Mutations in a minibinder against a Weissella sigma-70 region 4 protein

Target, an RNA polymerase sigma-70 region 4 domain-containing protein from Weissella (possibly a single domain): MAISKIFYEYFSGRYSINLKLCDITLNRLNISDATASVYNELKELINRQSETIETTLKVFPKDNQDIITKSYGKDKLTADALAKMYNTTPNHINKVRQKFTQSYKKNGGDVTSHHDILAKLH

Starting minibinder, 93 residues: EEDEEEDLEEFEFALNMLMQALDDPPPEQWPVAREVIEEIVETYLGPDAKEEYKELLKAYDEALEKGSMDPEQPYVLLKSIVNDLLELKKEEQ

The two are predicted to dock like this:
Amino acid sequence: MAISKIFYEYFSGRYSINLKLCDITLNRLNISDATASVYNELKELINRQSETIETTLKVFPKDNQDIITKSYGKDKLTADALAKMYNTTPNHINKVRQKFTQSYKKNGGDVTSHHDILAKLH
Amino acid sequence: EEDEEEDLEEFEFALNMLMQALDDPPPEQWPVAREVIEEIVETYLGPDAKEEYKELLKAYDEALEKGSMDPEQPYVLLKSIVNDLLELKKEEQ
Repeated sequence: MAISKIFYEYFSGRYSINLKLCDITLNRLNISDATASVYNELKELINRQSETIETTLKVFPKDNQDIITKSYGKDKLTADALAKMYNTTPNHINKVRQKFTQSYKKNGGDVTSHHDILAKLH
Repeated sequence: EEDEEEDLEEFEFALNMLMQALDDPPPEQWPVAREVIEEIVETYLGPDAKEEYKELLKAYDEALEKGSMDPEQPYVLLKSIVNDLLELKKEEQ
């Protein structure tokens, strides 16, 4: 799973939706132990990825945190747009994004696909 | 263009999870499921679509309180939208 896709899914709010769907599923009246185990595994993965993202983000300067969240959030602001906002260059914006990706990897960021977890249910 | 294909895949993934979530849910889960459906619609289809579906979901809430609607009906609407998008994607392949 591409690391930039993990960031898009997290900052756009899709991970929060997936956690809520897991919780509703885990509250089903007749859920099997096997299904519950897979959905708990998915929740743990989402939480682990989310925690690594936040741990990685919080050590960046405040302006760079904003650049990252707006790069991958719902608006998906371009490097050109962010460069105007921060009176800098698109190349600087791209270097901030690259450093965030590298830092996620250094922090042991999990790249497991959520689709692969649910595929266990066939 | 590739981003649109990935967005469609994640929309389908969320809808499949929604289908699982609505398979024999406790009766008290409808308000929680309703909020999640609105979040899915806003996130994948946008805020204008969310406002349109809020009125539809309100009507479903009222019908459920009267005992006149199957609690699975809201996911049928979302699945119909996904099927239309998938048909357009297949024609381009």

The site was mostly helical. The binder's first two helices covered target Ile17, Leu21, Ile24 and Leu118 and formed salt bridges with target Lys5, Arg14 and Lys20, while the loop between them reached target Arg28. All structures and binding outcomes were computed, and none was measured. Each mutant was made from the parent, meaning the best binder so far.

The first mutant combined Met17 to Ala with Pro26 to Met. Met17 had nestled among target Asn18, Leu21, Leu42 and Leu118, and Pro26 against target Asn27, Arg28 and Leu29. Binding dropped sharply, per the model. Ala17 only grazed target Leu21 and Thr25, and Met26 kept just target Leu29. The short alanine probably left a hydrophobic pocket empty.

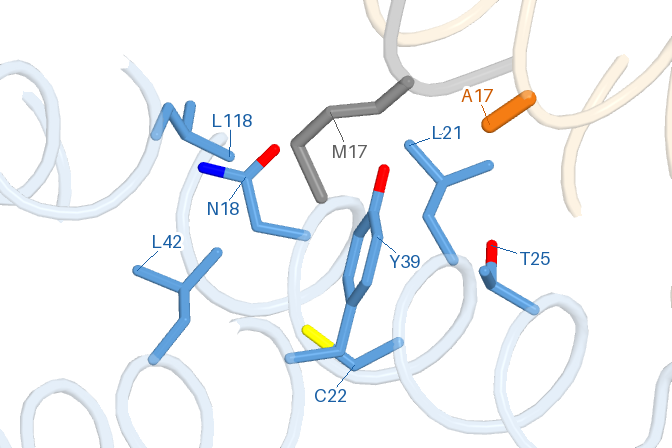
Met17 to Ala near target Asn18, Leu21, Leu42 and Leu118, with the old side chain gray, the new one orange and target residues blue. Here and below, any dashes link polar atoms that lie close in one sampled model; the text follows the consensus of the predictions, so the two can differ.

Next came Gln20 to Glu and Val32 to Ser. Gln20 had brushed target Thr25, Arg28 and Tyr39, and Val32 had rested on target Ile24. Following these mutations, predicted binding was enhanced, and this mutant became the parent. Glu20 formed a salt bridge with target Arg28 and lay against target Tyr39, while Ser32 kept valine's contact. The new charge pair was the likelier source of the gain.

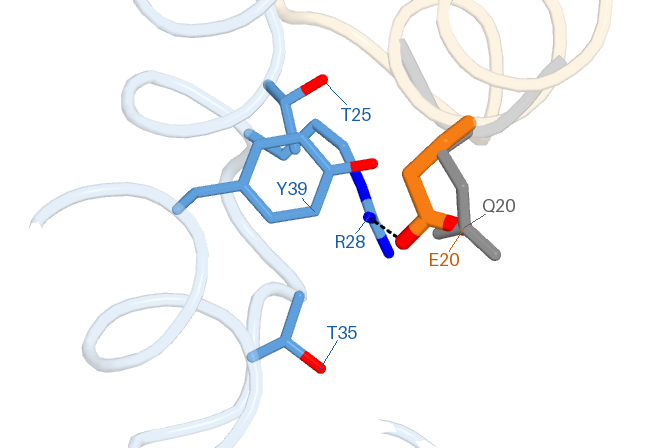
Gln20 to Glu near target Thr25, Arg28 and Tyr39.

Phe13 to Glu was paired with Met17 to Val. Phe13 had covered target His114, His115 and Leu118, beside the methionine's pocket. With these mutations, modelled binding appeared greatly diminished. No reliable bound arrangement emerged, perhaps because a charge and a short branched side chain could not replace two large hydrophobic ones.

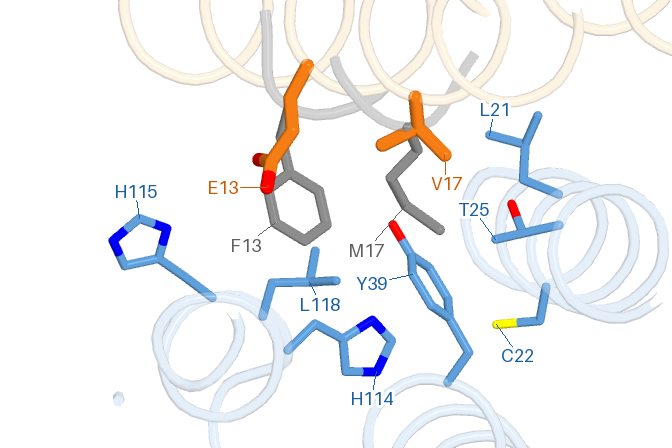
Phe13 to Glu and Met17 to Val near target Leu21, His114, His115 and Leu118.

Ala21 to Val came with Tyr44 to Thr. Ala21 had touched target Ile24, its backbone hydrogen bonded to target Thr25, and Tyr44 had leaned on target Arg14. Binding fell steeply, per the model. The binder could not be placed with confidence. Valine may have crowded a tight spot, or threonine may have fallen short of the arginine.

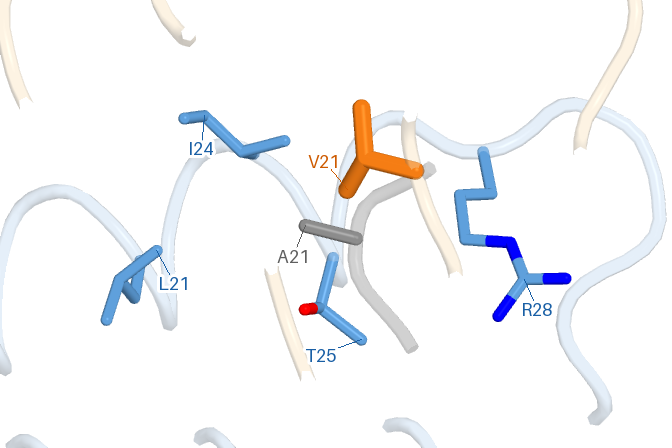
Ala21 to Val near target Ile24 and Thr25.

Another mutant carried Glu10 to Leu and Asp23 to Glu. Glu10 had made a salt bridge to target Lys5 and a hydrogen bond to target His115, and Asp23 had held target Arg28. Following the changes, predicted binding was reduced. Leu10 touched target Lys5 and Glu9 without polar bonds, while Glu23 kept the salt bridge to target Arg28 but lost a backbone hydrogen bond. These losses probably outweighed any relief of repulsion from target Glu9.

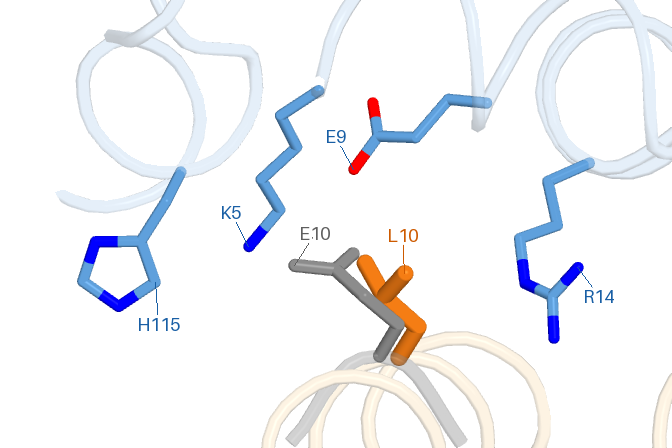
Glu10 to Leu near target Lys5, Glu9 and His115.

Val36 to Ala accompanied Glu39 to Met. Val36 had contacted target Lys20 and Leu21, and Glu39 had lain on target Ile17 and formed a salt bridge with that lysine. In their presence, modelled binding appeared essentially unaffected, and the parent stayed. Ala36 retained target Lys20, and Met39 stretched along target Ser16, Ile17 and Lys20. Its packing may have offset the lost salt bridge.

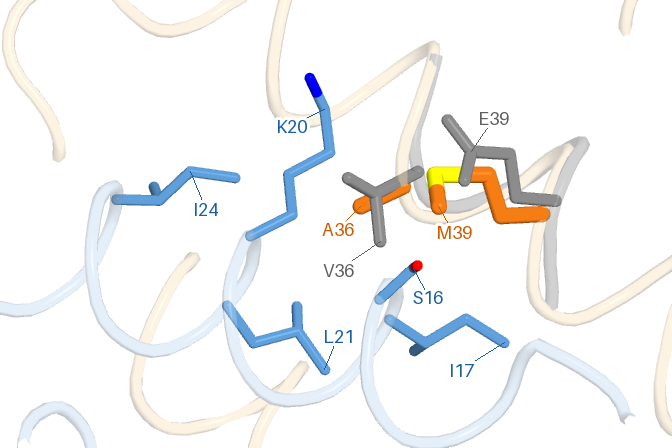
Val36 to Ala and Glu39 to Met near target Ile17, Lys20 and Leu21.

Met17 to Ile was tried with Asp24 to Thr. Met17 had filled its pocket, whereas Asp24 had only skimmed target Arg28, Leu29 and Asn30. Binding dropped heavily, per the model. Ile17 reached only target Leu21, and Thr24 had no lasting contact. Hydrophobicity alone seemed insufficient at position 17, where methionine's flexible length probably mattered.

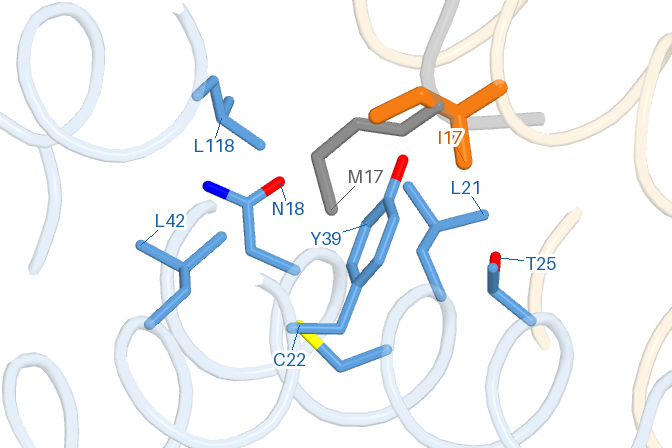
Met17 to Ile near target Leu21, Leu42 and Leu118.

Phe13 to Val and Leu18 to Ile followed. Phe13 had lain on target His114, His115 and Leu118, and Leu18 on target Leu21. Afterward, predicted binding was much reduced. Ile18 kept its partner, but Val13 scarcely reached target His115 and Leu118, suggesting that the missing ring was the main cost.

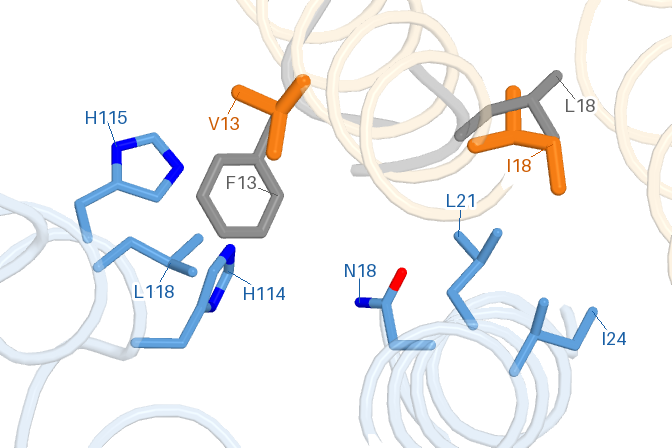
Phe13 to Val and Leu18 to Ile near target Leu21, His115 and Leu118.

Ala21 to Met was combined with Pro26 to Arg. Ala21 had sat against target Ile24 and Thr25, and Pro26 against target Asn27 and Leu29. With both present, modelled binding appeared severely diminished. No dependable complex was predicted. Bulk at position 21 was a possible cause, as was a positive charge near target Arg28.

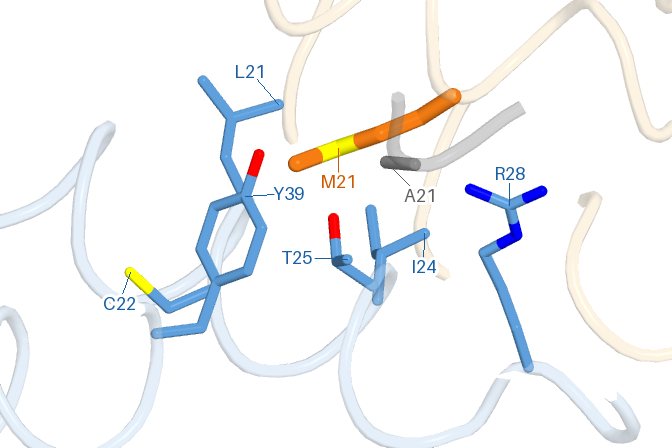
Ala21 to Met near target Ile24, Thr25 and Arg28.

Asp7 to Ser came with Ala33 to Val. Asp7 had formed a salt bridge with target Arg14, and Ala33 had hardly reached target Ile24. Binding rose, per the model, and this mutant became the parent. Ser7 hydrogen bonded to the arginine, Val33 settled on the isoleucine, and binder Glu1 and Glu2 engaged target Tyr8. Better hydrophobic packing, the docked N-terminus or both could explain the gain.

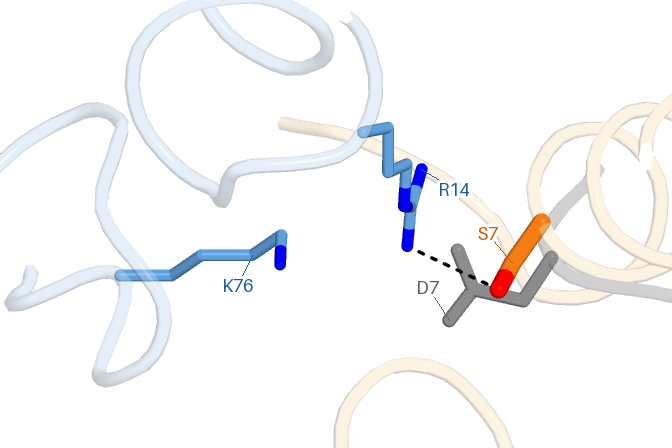
Asp7 to Ser near target Arg14 and Lys76.

Asp3 to Glu was paired with Glu10 to Tyr. Asp3 had lacked a stable partner, while Glu10 had bonded to target Lys5 and His115. Following the mutations, predicted binding was strongly reduced. Glu3 gained a salt bridge to target Lys76, but Tyr10 lay on target Glu9 and Arg14, and the N-terminus left target Tyr8. Losing Glu10's polar bonds again seemed costly.

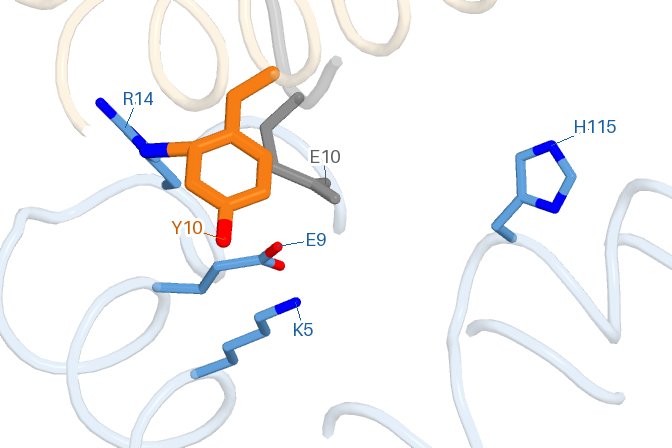
Glu10 to Tyr near target Lys5, Glu9, Arg14 and His115.

Next were Gln29 to Ile and Glu38 to Gln. Gln29 had touched target Asn27, and Glu38 had made no consistent contact. In their presence, modelled binding appeared diminished. Ile29 only grazed target Ile24 and Asn27, and Gln38 remained free. Binder Glu20 also lost target Arg28 and Tyr39, hinting at a wider shift.

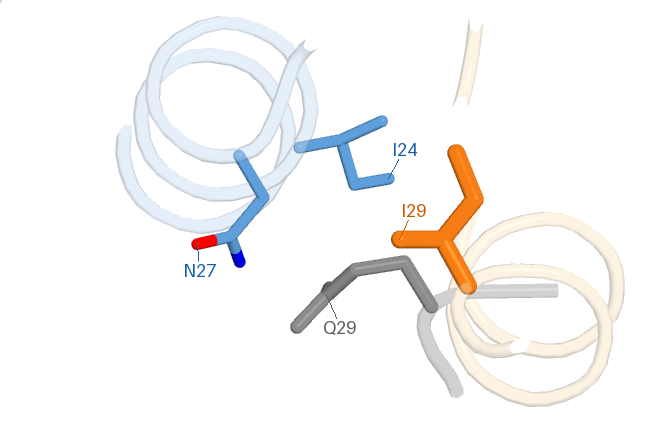
Gln29 to Ile near target Ile24 and Asn27.

Gln29 to Ile recurred with Glu6 to Asp. Gln29 had rested on target Asn27, while Glu6 had no regular partner. Binding dropped, per the model. Asp6 brushed target Lys5, Ile29 moved onto target Ile24, and binder Asp23 lost its salt bridge to target Arg28. Both Ile29 mutants thus lost a charge pair with that arginine, a plausible shared cause.

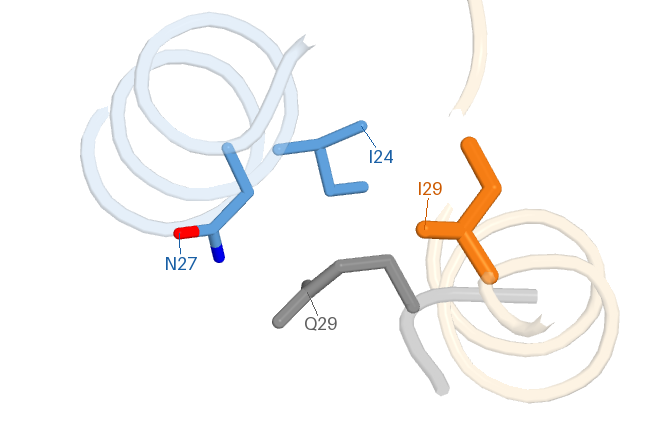
Gln29 to Ile beside target Ile24 and Asn27.

Phe13 to Trp accompanied Glu39 to Met. Phe13 had covered target His114, His115 and Leu118, and Glu39 target Ile17 and Lys20. Following the changes, predicted binding was largely unaltered, and the parent was kept. Trp13 held target His115 and Leu118, while Met39 lay along target Ser16 and Ile17. Another aromatic ring apparently served about as well.

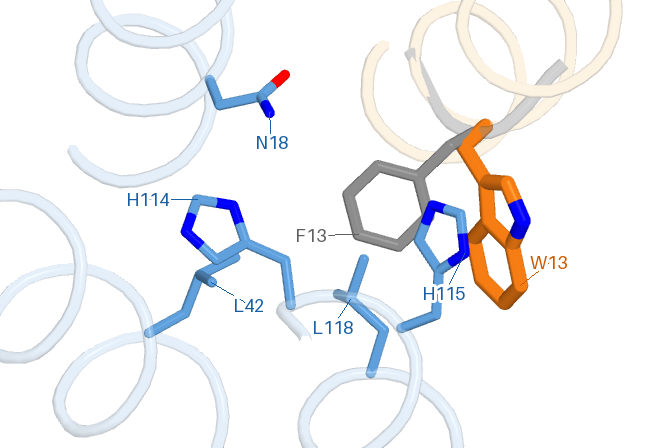
Phe13 to Trp near target His114, His115 and Leu118.

Phe13 to Gln came with Pro25 to Ala. Phe13 had occupied the same histidine and leucine patch, and Pro25 had lightly touched target Arg28. With these mutations, modelled binding appeared diminished. Gln13 kept only target Leu118, Ala25 made no stable contact, and binder Glu2 lost target Tyr8 and Arg14. Glutamine probably replaced only part of the ring's surface.

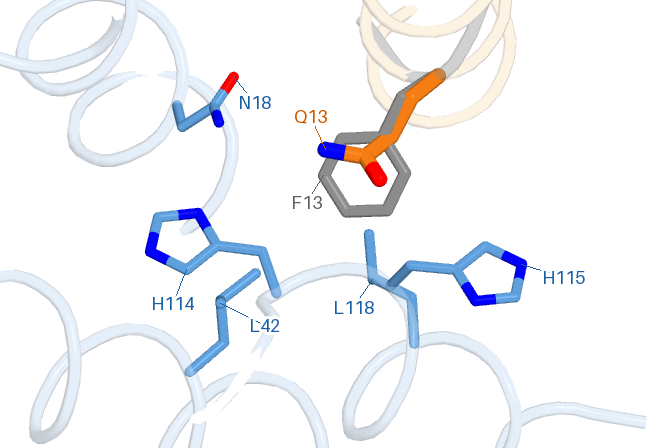
Phe13 to Gln near target His114, His115 and Leu118.

Ala21 to Leu was tried with Glu39 to Asn. Ala21 had adjoined target Ile24 and Thr25, and Glu39 target Ile17 and Lys20. Binding fell sharply, per the model. The binder's placement was uncertain, as with valine and methionine at position 21. That pattern suggested too little room, although each mutant carried a second change.

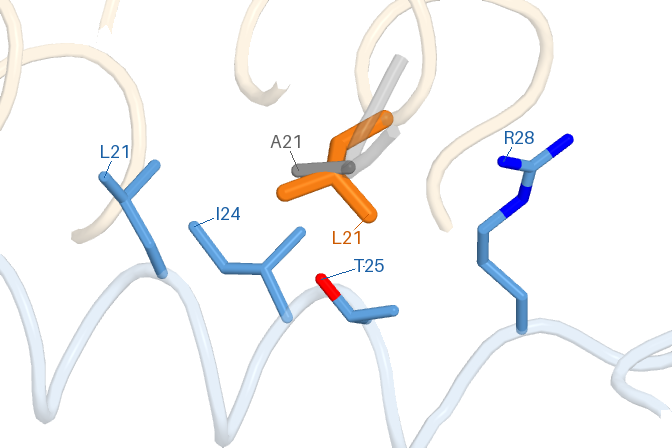
Ala21 to Leu near target Leu21, Ile24 and Thr25.

Glu2 to Gln was combined with Tyr44 to Phe. Glu2 had touched target Tyr8 and formed salt bridges with target Arg14 and Lys76, and Tyr44 had leaned on that arginine. Afterward, predicted binding was reduced. Phe44 preserved its contact, but Gln2 disengaged, suggesting that negative charge had helped tether the N-terminus.

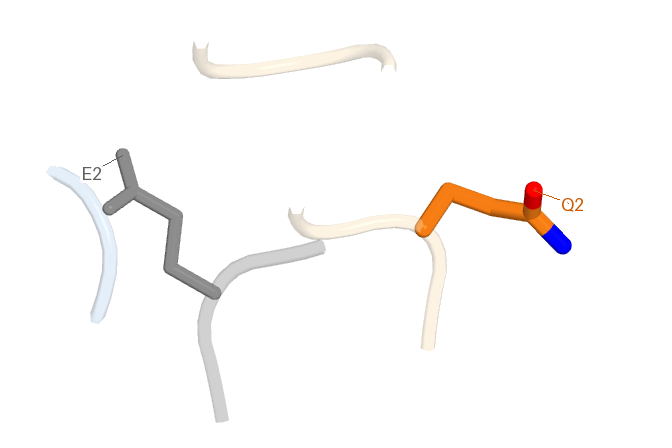
Glu2 to Gln, with the old binder laid onto the new pose and no target residue close enough to draw.

Phe13 to Gln was then paired with Tyr44 to Phe. Phe13 had met target His114, His115 and Leu118, and Tyr44 target Arg14. In their presence, modelled binding appeared diminished. Gln13 retained just the leucine, Phe44 kept the arginine, and the N-terminus left target Tyr8. The lost ring at position 13 was a likely cause, though the missing tyrosine hydroxyl could also have contributed.

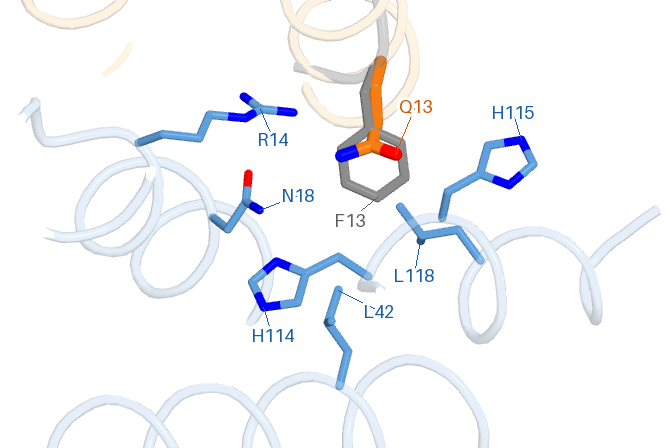
Phe13 to Gln beside target His114, His115 and Leu118.

The best design carried Asp7 to Ser, Gln20 to Glu, Val32 to Ser and Ala33 to Val. It had a confidently modelled interface and was predicted to bind better than the start.

Final sequence: EEDEEESLEEFEFALNMLMEALDDPPPEQWPSVREVIEEIVETYLGPDAKEEYKELLKAYDEALEKGSMDPEQPYVLLKSIVNDLLELKKEEQ

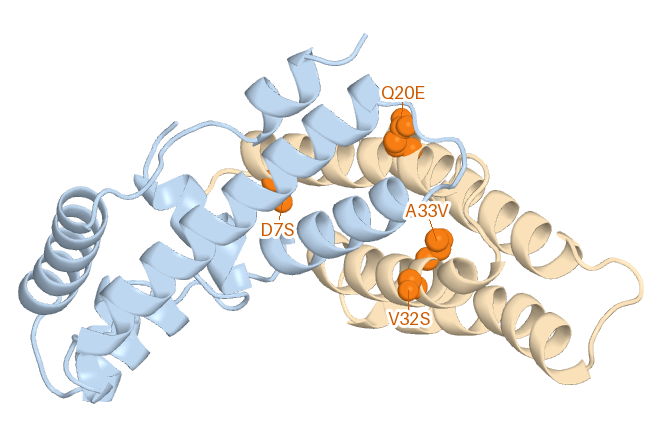
The final complex, with the target pale blue, the binder pale orange and side chains that differ from the start as orange spheres.

Because mutations came in pairs, individual roles remained inferences. On the binder's first helix, the predictions favored an aromatic residue at 13 against target His115 and Leu118, methionine at 17 reaching target Leu21 and Leu42, and a small alanine at 21. Around that core they favored acidic residues: Glu2 for target Arg14 and Lys76, Glu10 for target Lys5 and His115, and Glu20 and Asp23 for target Arg28. They also favored keeping Gln29 and, alongside Ser7, placing Val33 against target Ile24, while tolerating Ala36 and Met39. They argued against shorter or branched residues at 17, nonaromatic ones at 13, bulk at 21, isoleucine at 29, and loss of charge at 2 or 10.